Biochemist: A tryptophan stands out on a helix of our target, a DUF2795 domain-containing protein from Microbacterium. How does the 90-residue minibinder meet it?

Target: MLLSPTLDRFLASMEYPALRDDLLREAAREGLCTEDRALLESLPEQSYSAAWHIRYRLGRAALAEAFESRKPVAA

Starting binder: SDELIFRLLSFIIKFNRVMDKAFDDGDDDPDKEAVASALLSLFKDDGPQDDMMEEIQKKKDGDNIDDYLDAIFDIQDDQIDIIIELLADD

Predicted starting complex, target first:
């Protein structure tokens, strides 16, 4: 899933490894919008080793939600 | 088109299978080189643009495996966005 330019830059600028709570604290400090912070809040509580790791989890969740909003047999 | 949706879903399922194996047993520190190699092989088999493959290969020759994986996931993010839009149009 494509992220907003602001969220992309935020993830690229973070220091890794980072916990979900670290991401949430920095997102608030940087003034990320409600939508971007909600995406970060949806992440599992774990350590993230790099931006691609976060992108993977977000992309996986976006795909799952897209299938859930369709017919029951879409899976 | 139904063929495009099928092709993209098939690729994404294979991509996610590689990632599921990489993070198996709750491991949040996977073998990044093994993951990158498996994903590169998948892109080669399904025939993405050759110039994208060359750009990915150039980053693999660099010092940072995370930059190489970032390039791979940048491409995958584009494909996920395309399939989500195609599903929404139906």
């Amino acid at each position: 899933m494509l992220l907003s330019p602001t969220l992309d830059r935020f993830l690229a600028s973070m220091e890794y490894p980072a916990l979900r709570d670290d991401l949430l604290r920095e997102a608030a400090r940087e003034g990320l919008c409600t939508e971007d912070r909600a995406l970060l809040e949806s992440l599992p509580e774990q350590s993230y080793s790099a931006a691609w790791h976060i992108r993977y989890r977000l992309g996986r969740a976006a795909l799952a939600e897209a299938f859930e909003s369709r017919k029951p047999v879409a899976a | 088109s139904d063929e495009l949706i099928f092709r993209l879903l098939s690729f994404i399922i294979k991509f996610n299978r590689v990632m599921d194996k990489a993070f198996d047993d709750g491991d949040d520190d996977p073998d990044k080189e093994a993951v990158a190699s498996a994903l590169l092989s998948l892109f080669k088999d399904d025939g993405p643009q050759d110039d994208m493959m060359e750009e990915i290969q150039k980053k693999k020759d660099g010092d940072n495996i995370d930059d190489y994986l970032d390039a791979i996931f940048d491409i995958q993010d584009d494909q996920i966005d395309i399939i989500i839009e195609l599903l929404a149009d139906d």

Structural biologist: Binder helices 1, 2 and 4 surround that residue, Trp52. The target also offers Tyr56, several arginines and a nonpolar patch around Leu63 and Phe67. These structures, and the effects of every replacement, are computed rather than measured.

Biochemist: What does F23L+F73V+D77E+D90Q do?

Structural biologist: It is predicted to strengthen binding and becomes the baseline. On helix 1, Leu23 keeps phenylalanine's contacts with target Trp52, His53 and Tyr56. On helix 4, Val73 trades target Tyr56 for Arg55, while Glu77 retains the Arg55 salt bridge. Terminal Gln90 gives up a bridge to target Arg70. Binder Phe15 and Asn16 now reach the target's Tyr56, perhaps because smaller neighbours leave room.

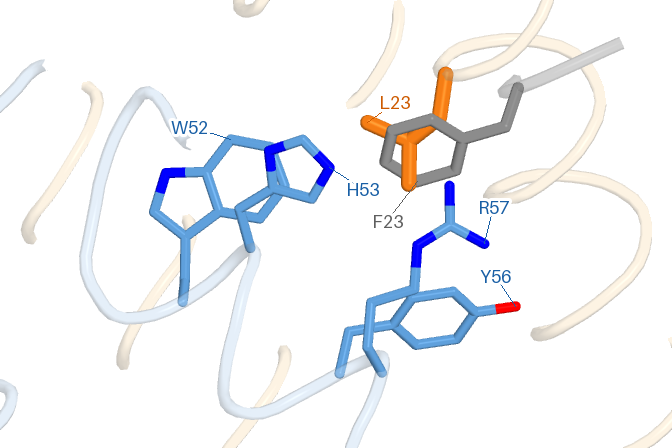
F23L beside target Trp52, His53 and Tyr56, with the old side chain gray, the new orange and the target blue. These views use one predicted model apiece and draw its polar contacts as dashes; some don't hold up in repeat predictions, and the text doesn't count them.

Biochemist: And L23I+D66N+E77F+I80M?

Structural biologist: Predicted binding weakens greatly. Binder positions 23, 66 and 80 keep their partners, but Phe77 replaces the salt bridge to target Arg55 with packing alone. Losing that charge pair is a plausible cause, though it isn't isolated.

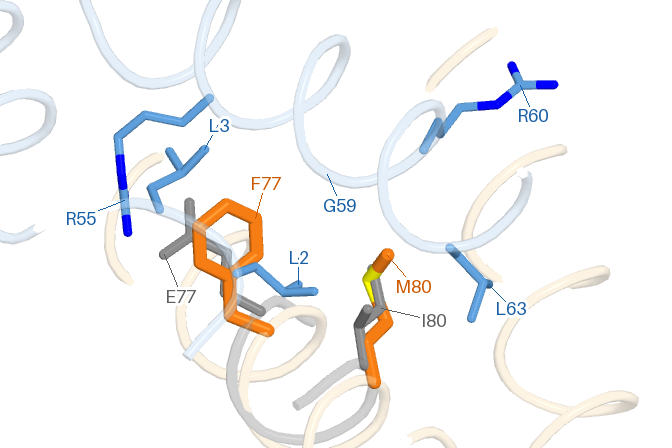
E77F and I80M near target Leu2, Leu3, Arg55 and Leu63.

Biochemist: What about F15W+M19H, on helix 1?

Structural biologist: Binding is expected to weaken sharply, and the binder cannot be placed reliably. Its Phe15 and Met19 lie against target Tyr56 in the baseline; a larger ring and a polar histidine may fit poorly there.

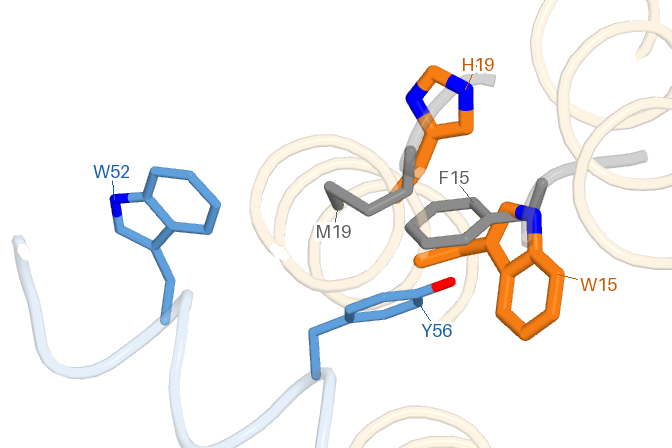
F15W and M19H overlaid on the baseline pose, by target Trp52 and Tyr56.

Biochemist: How does D70Y+L87Y, on helix 4, fare?

Structural biologist: It is predicted to weaken binding. Tyr87 keeps leucine's partners. Tyr70 gains hydrogen bonds to target Asp8 and Arg55, but loses aspartate's bond to the Trp52 backbone and its Arg55 salt bridge, possibly a poor exchange.

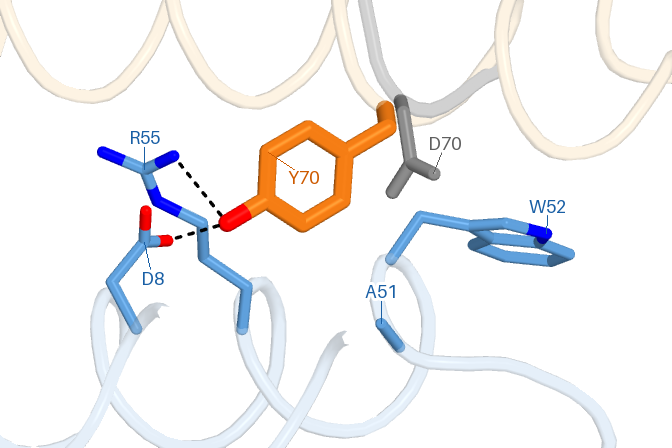
D70Y among target Asp8, Ala51, Trp52 and Arg55.

Biochemist: And D28V+L87A?

Structural biologist: Modelled binding weakens severely, with no dependable arrangement of the complex. In the baseline, loop residue Asp28 touches target Ser47, and Leu87 rests against target Phe67 and Arg70. Alanine may be too short to cover that surface.

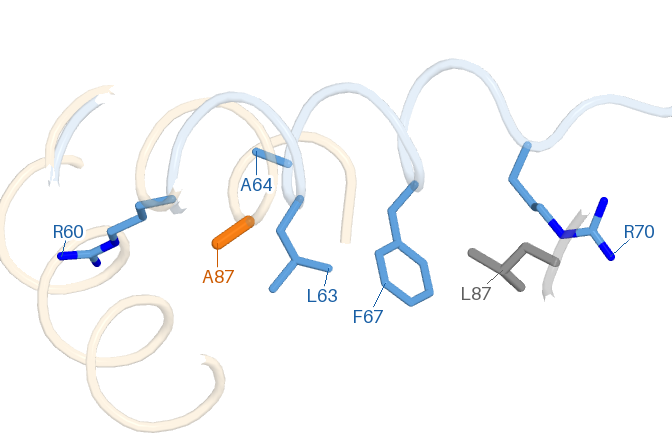
L87A superimposed on the baseline pose, near target Leu63, Phe67 and Arg70.

Biochemist: What happens with D20E+I83V?

Structural biologist: This pair is predicted to strengthen binding and is carried forward. On helix 1, the longer Glu20 keeps aspartate's links to target Tyr56 and Arg60 and adds a salt bridge to Arg57. On helix 4, Val83 settles against target Leu63, which isoleucine only grazes. Either replacement could be responsible.

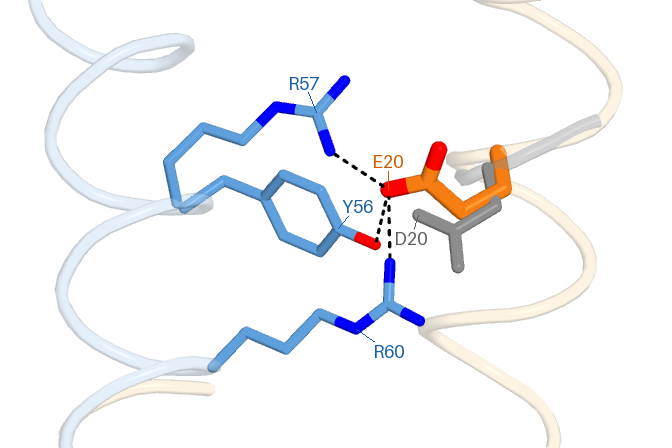
D20E facing target Tyr56, Arg57 and Arg60.

Biochemist: How about I12L+K32Y+L69I+L87W?

Structural biologist: The prediction is much weaker binding. Binder positions 12, 32 and 69 keep their partners, but Trp87 loses leucine's packing and backbone hydrogen bond with target Arg70. Binder Asp70 also loses its bond to target Trp52, so added bulk may shift the whole interface.

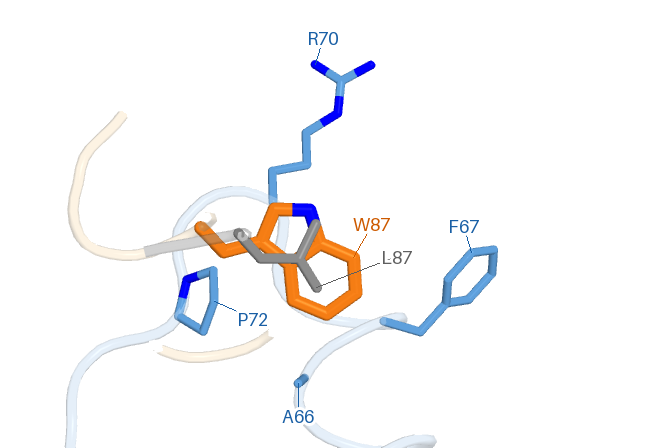
L87W beside target Ala66, Phe67 and Arg70.

Biochemist: And E20W+D81M?

Structural biologist: That mutant is predicted to weaken binding drastically, leaving its placement uncertain. It removes the acid facing target Arg57 and Arg60, and the helix 4 aspartate bonded to the backbone of target Met1. Hydrophobic side chains probably cannot fill those roles.

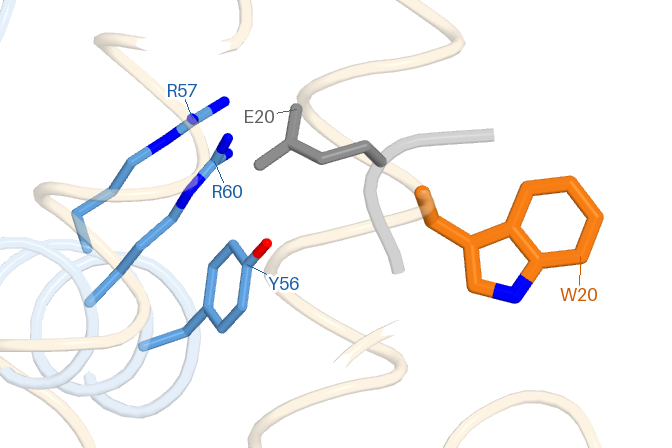
E20W laid over the baseline pose, with target Tyr56, Arg57 and Arg60.

Biochemist: What does E20Q+K32M give?

Structural biologist: Far weaker binding, as modelled. On helix 2, Met32 touches target Trp52 as lysine does. Neutral Gln20 hydrogen-bonds to target Arg60 but loses the salt bridges and Tyr56 contacts. Glutamine is about glutamate's size, which suggests charge matters, although Met32 may contribute.

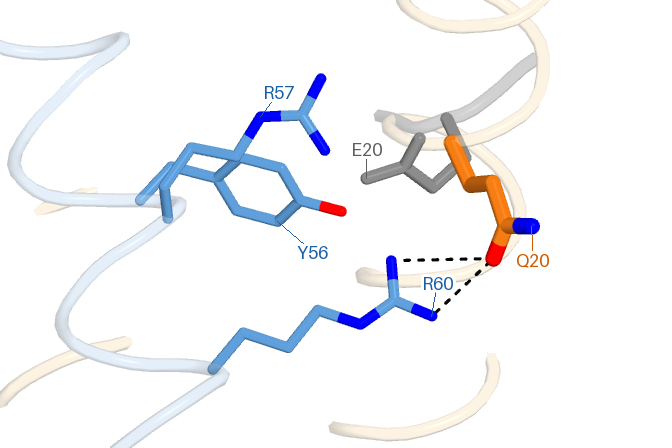
E20Q near target Tyr56, Arg57 and Arg60.

Biochemist: And D66E+V73I, on helix 4?

Structural biologist: They are predicted to weaken binding greatly. Ile73 keeps valine's partners, and Glu66 still hydrogen-bonds to target Trp52, yet binder positions 32, 66 and 70 all stop packing against that tryptophan. Its surroundings may have little room for these extra methylenes.

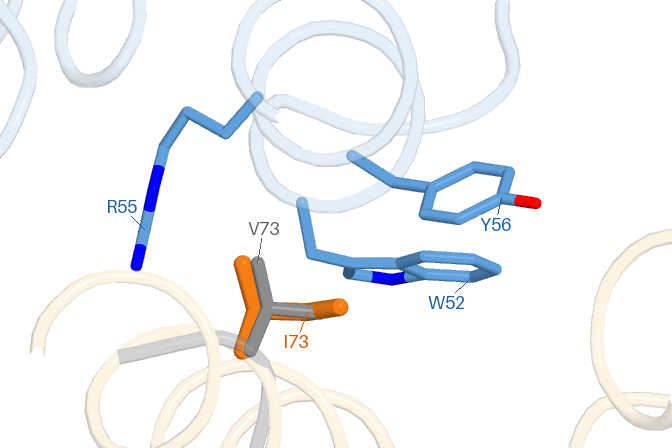
V73I beside target Trp52, Arg55 and Tyr56.

Biochemist: What about L69W+V83L, on the same helix?

Structural biologist: Predicted binding is essentially unchanged, so the baseline stays. Trp69 meets target Trp52 as leucine does, and position 83 switches from target Leu63 to Phe67. Gains and losses around the target's Trp52 and Tyr56 may cancel.

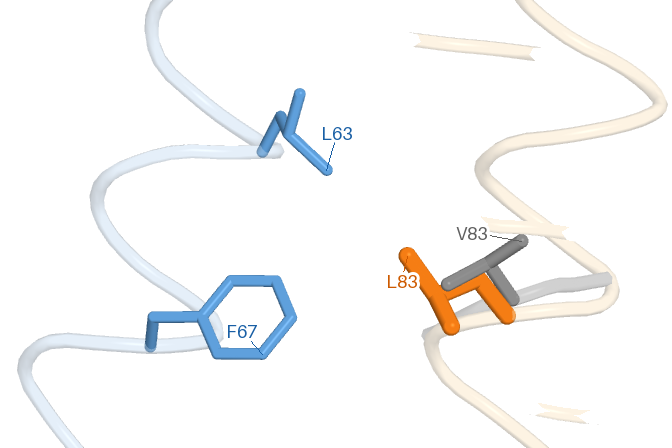
V83L with target Leu63 and Phe67.

Biochemist: And E20D+D81E?

Structural biologist: Computed binding holds about level, and neither is kept. Glu81 preserves the bond to target Met1. Asp20 loses target Arg57 but still bonds to Tyr56 and Arg60. Unless Glu81 compensates, charge seems more important than length at binder position 20.

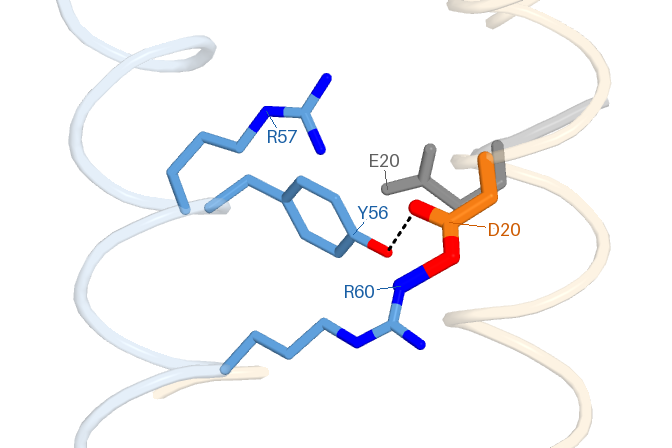
E20D opposite target Tyr56, Arg57 and Arg60.

Biochemist: How does I5L+N16Q+M19S+F43I come out?

Structural biologist: Binding is predicted to weaken steeply, with no trustworthy bound structure. Binder Ile5 and Phe43 make no consistent target contact, whereas Asn16 touches target Tyr56 and Met19 spans that ring and Trp52. Small, polar serine may leave those rings uncovered, though effects on the binder's fold are also possible.

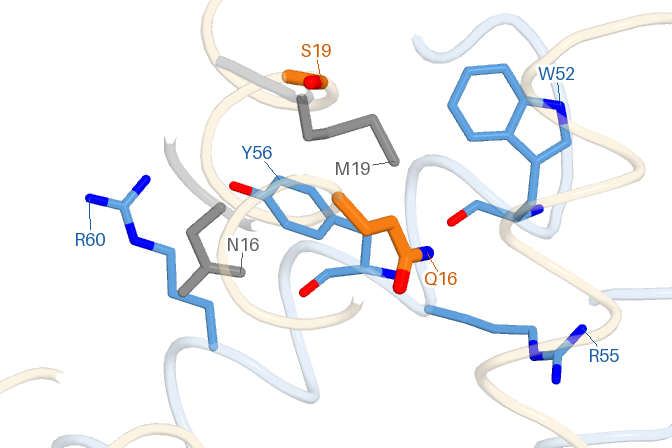
N16Q and M19S mapped onto the baseline pose, near target Trp52, Tyr56 and Arg60.

Biochemist: And N16D+D70E+E77Q+Q90N?

Structural biologist: This set weakens predicted binding. Asp16 gains a salt bridge to target Arg60, Glu70 keeps aspartate's bonds, and Asn90 loses only a glancing contact. However, Gln77 cannot form the salt bridge to target Arg55, and binder Glu20 lets go of target Tyr56 and Arg57, perhaps repelled by the new acid one turn away.

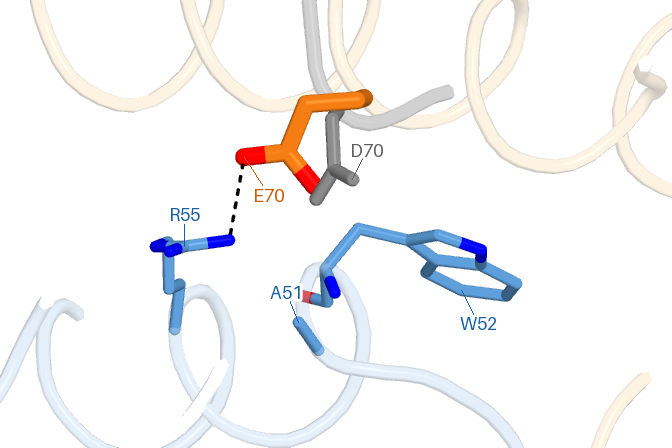
D70E beside target Ala51, Trp52 and Arg55.

Biochemist: What about E20V+I80F+D81K+I84V?

Structural biologist: Expected binding weakens greatly, and no reliable docking emerges. The mutant removes two interface acids and reshapes helix 4, where Ile80 fits against target Leu2, Gly59 and Leu63, and Ile84 against target Ala62, Leu63 and Ala66. Lost charge, crowding by phenylalanine or a gap beside valine could each contribute.

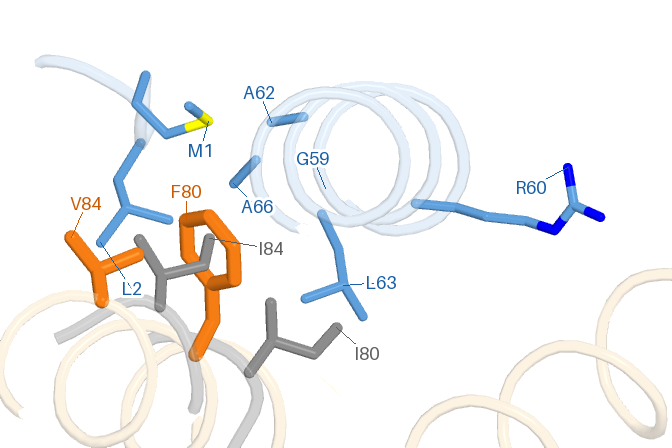
I80F and I84V near target Leu2, Gly59, Ala62, Leu63 and Ala66.

Biochemist: And D27G+Q76Y?

Structural biologist: It is predicted to strengthen binding, and both replacements are kept. On helix 4, Gln76 has no lasting target partner, whereas Tyr76 lies against target Tyr56. Aromatic packing is a plausible explanation. Position 27 has no consistent target contact either way, but glycine might ease its loop.

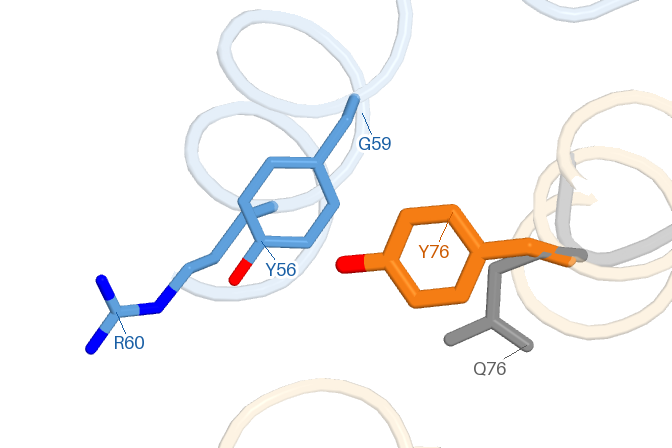
Q76Y with target Tyr56, Gly59 and Arg60.

Biochemist: Which design is best overall?

Structural biologist: That one, with far stronger predicted binding than the start. It carries D20E+F23L+D27G+F73V+Q76Y+D77E+I83V+D90Q.

Final binder: SDELIFRLLSFIIKFNRVMEKALDDGGDDPDKEAVASALLSLFKDDGPQDDMMEEIQKKKDGDNIDDYLDAIVDIYEDQIDIVIELLADQ

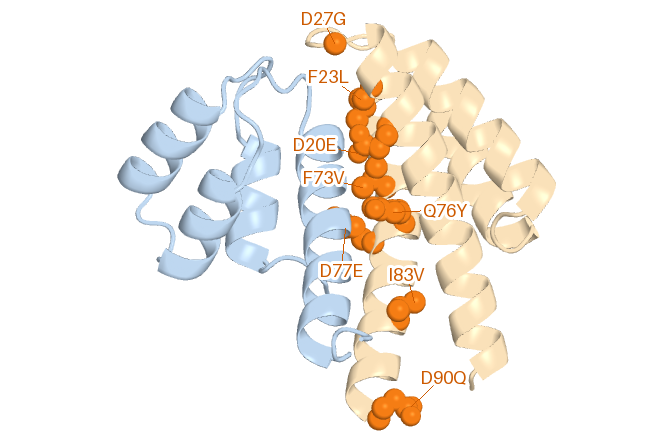
The final complex, with the target pale blue, the binder pale orange and side chains that differ from the start as orange spheres.

Biochemist: So what does this target want from a binder?

Structural biologist: The predictions favor close nonpolar packing bordered by acids, though grouped replacements make each position's role an inference. Around target Trp52 and Tyr56, they favor moderate hydrophobic side chains at binder positions 19, 23 and 73, rings at 15 and 76, and aspartates at 66 and 70. An acid at binder position 20 pairs with target Arg60, and acids at 70, 74 and 77 with target Arg55. Aliphatic residues at binder positions 80, 83, 84 and 87 cover the target's Leu63 and Phe67 patch.

Positions 69 and 83 appear to tolerate some variation. The predictions argue against removing the charge at 20, 70 or 77, making 19 polar, enlarging 66 and 73 together, or exchanging Leu87 for something tiny or aromatic.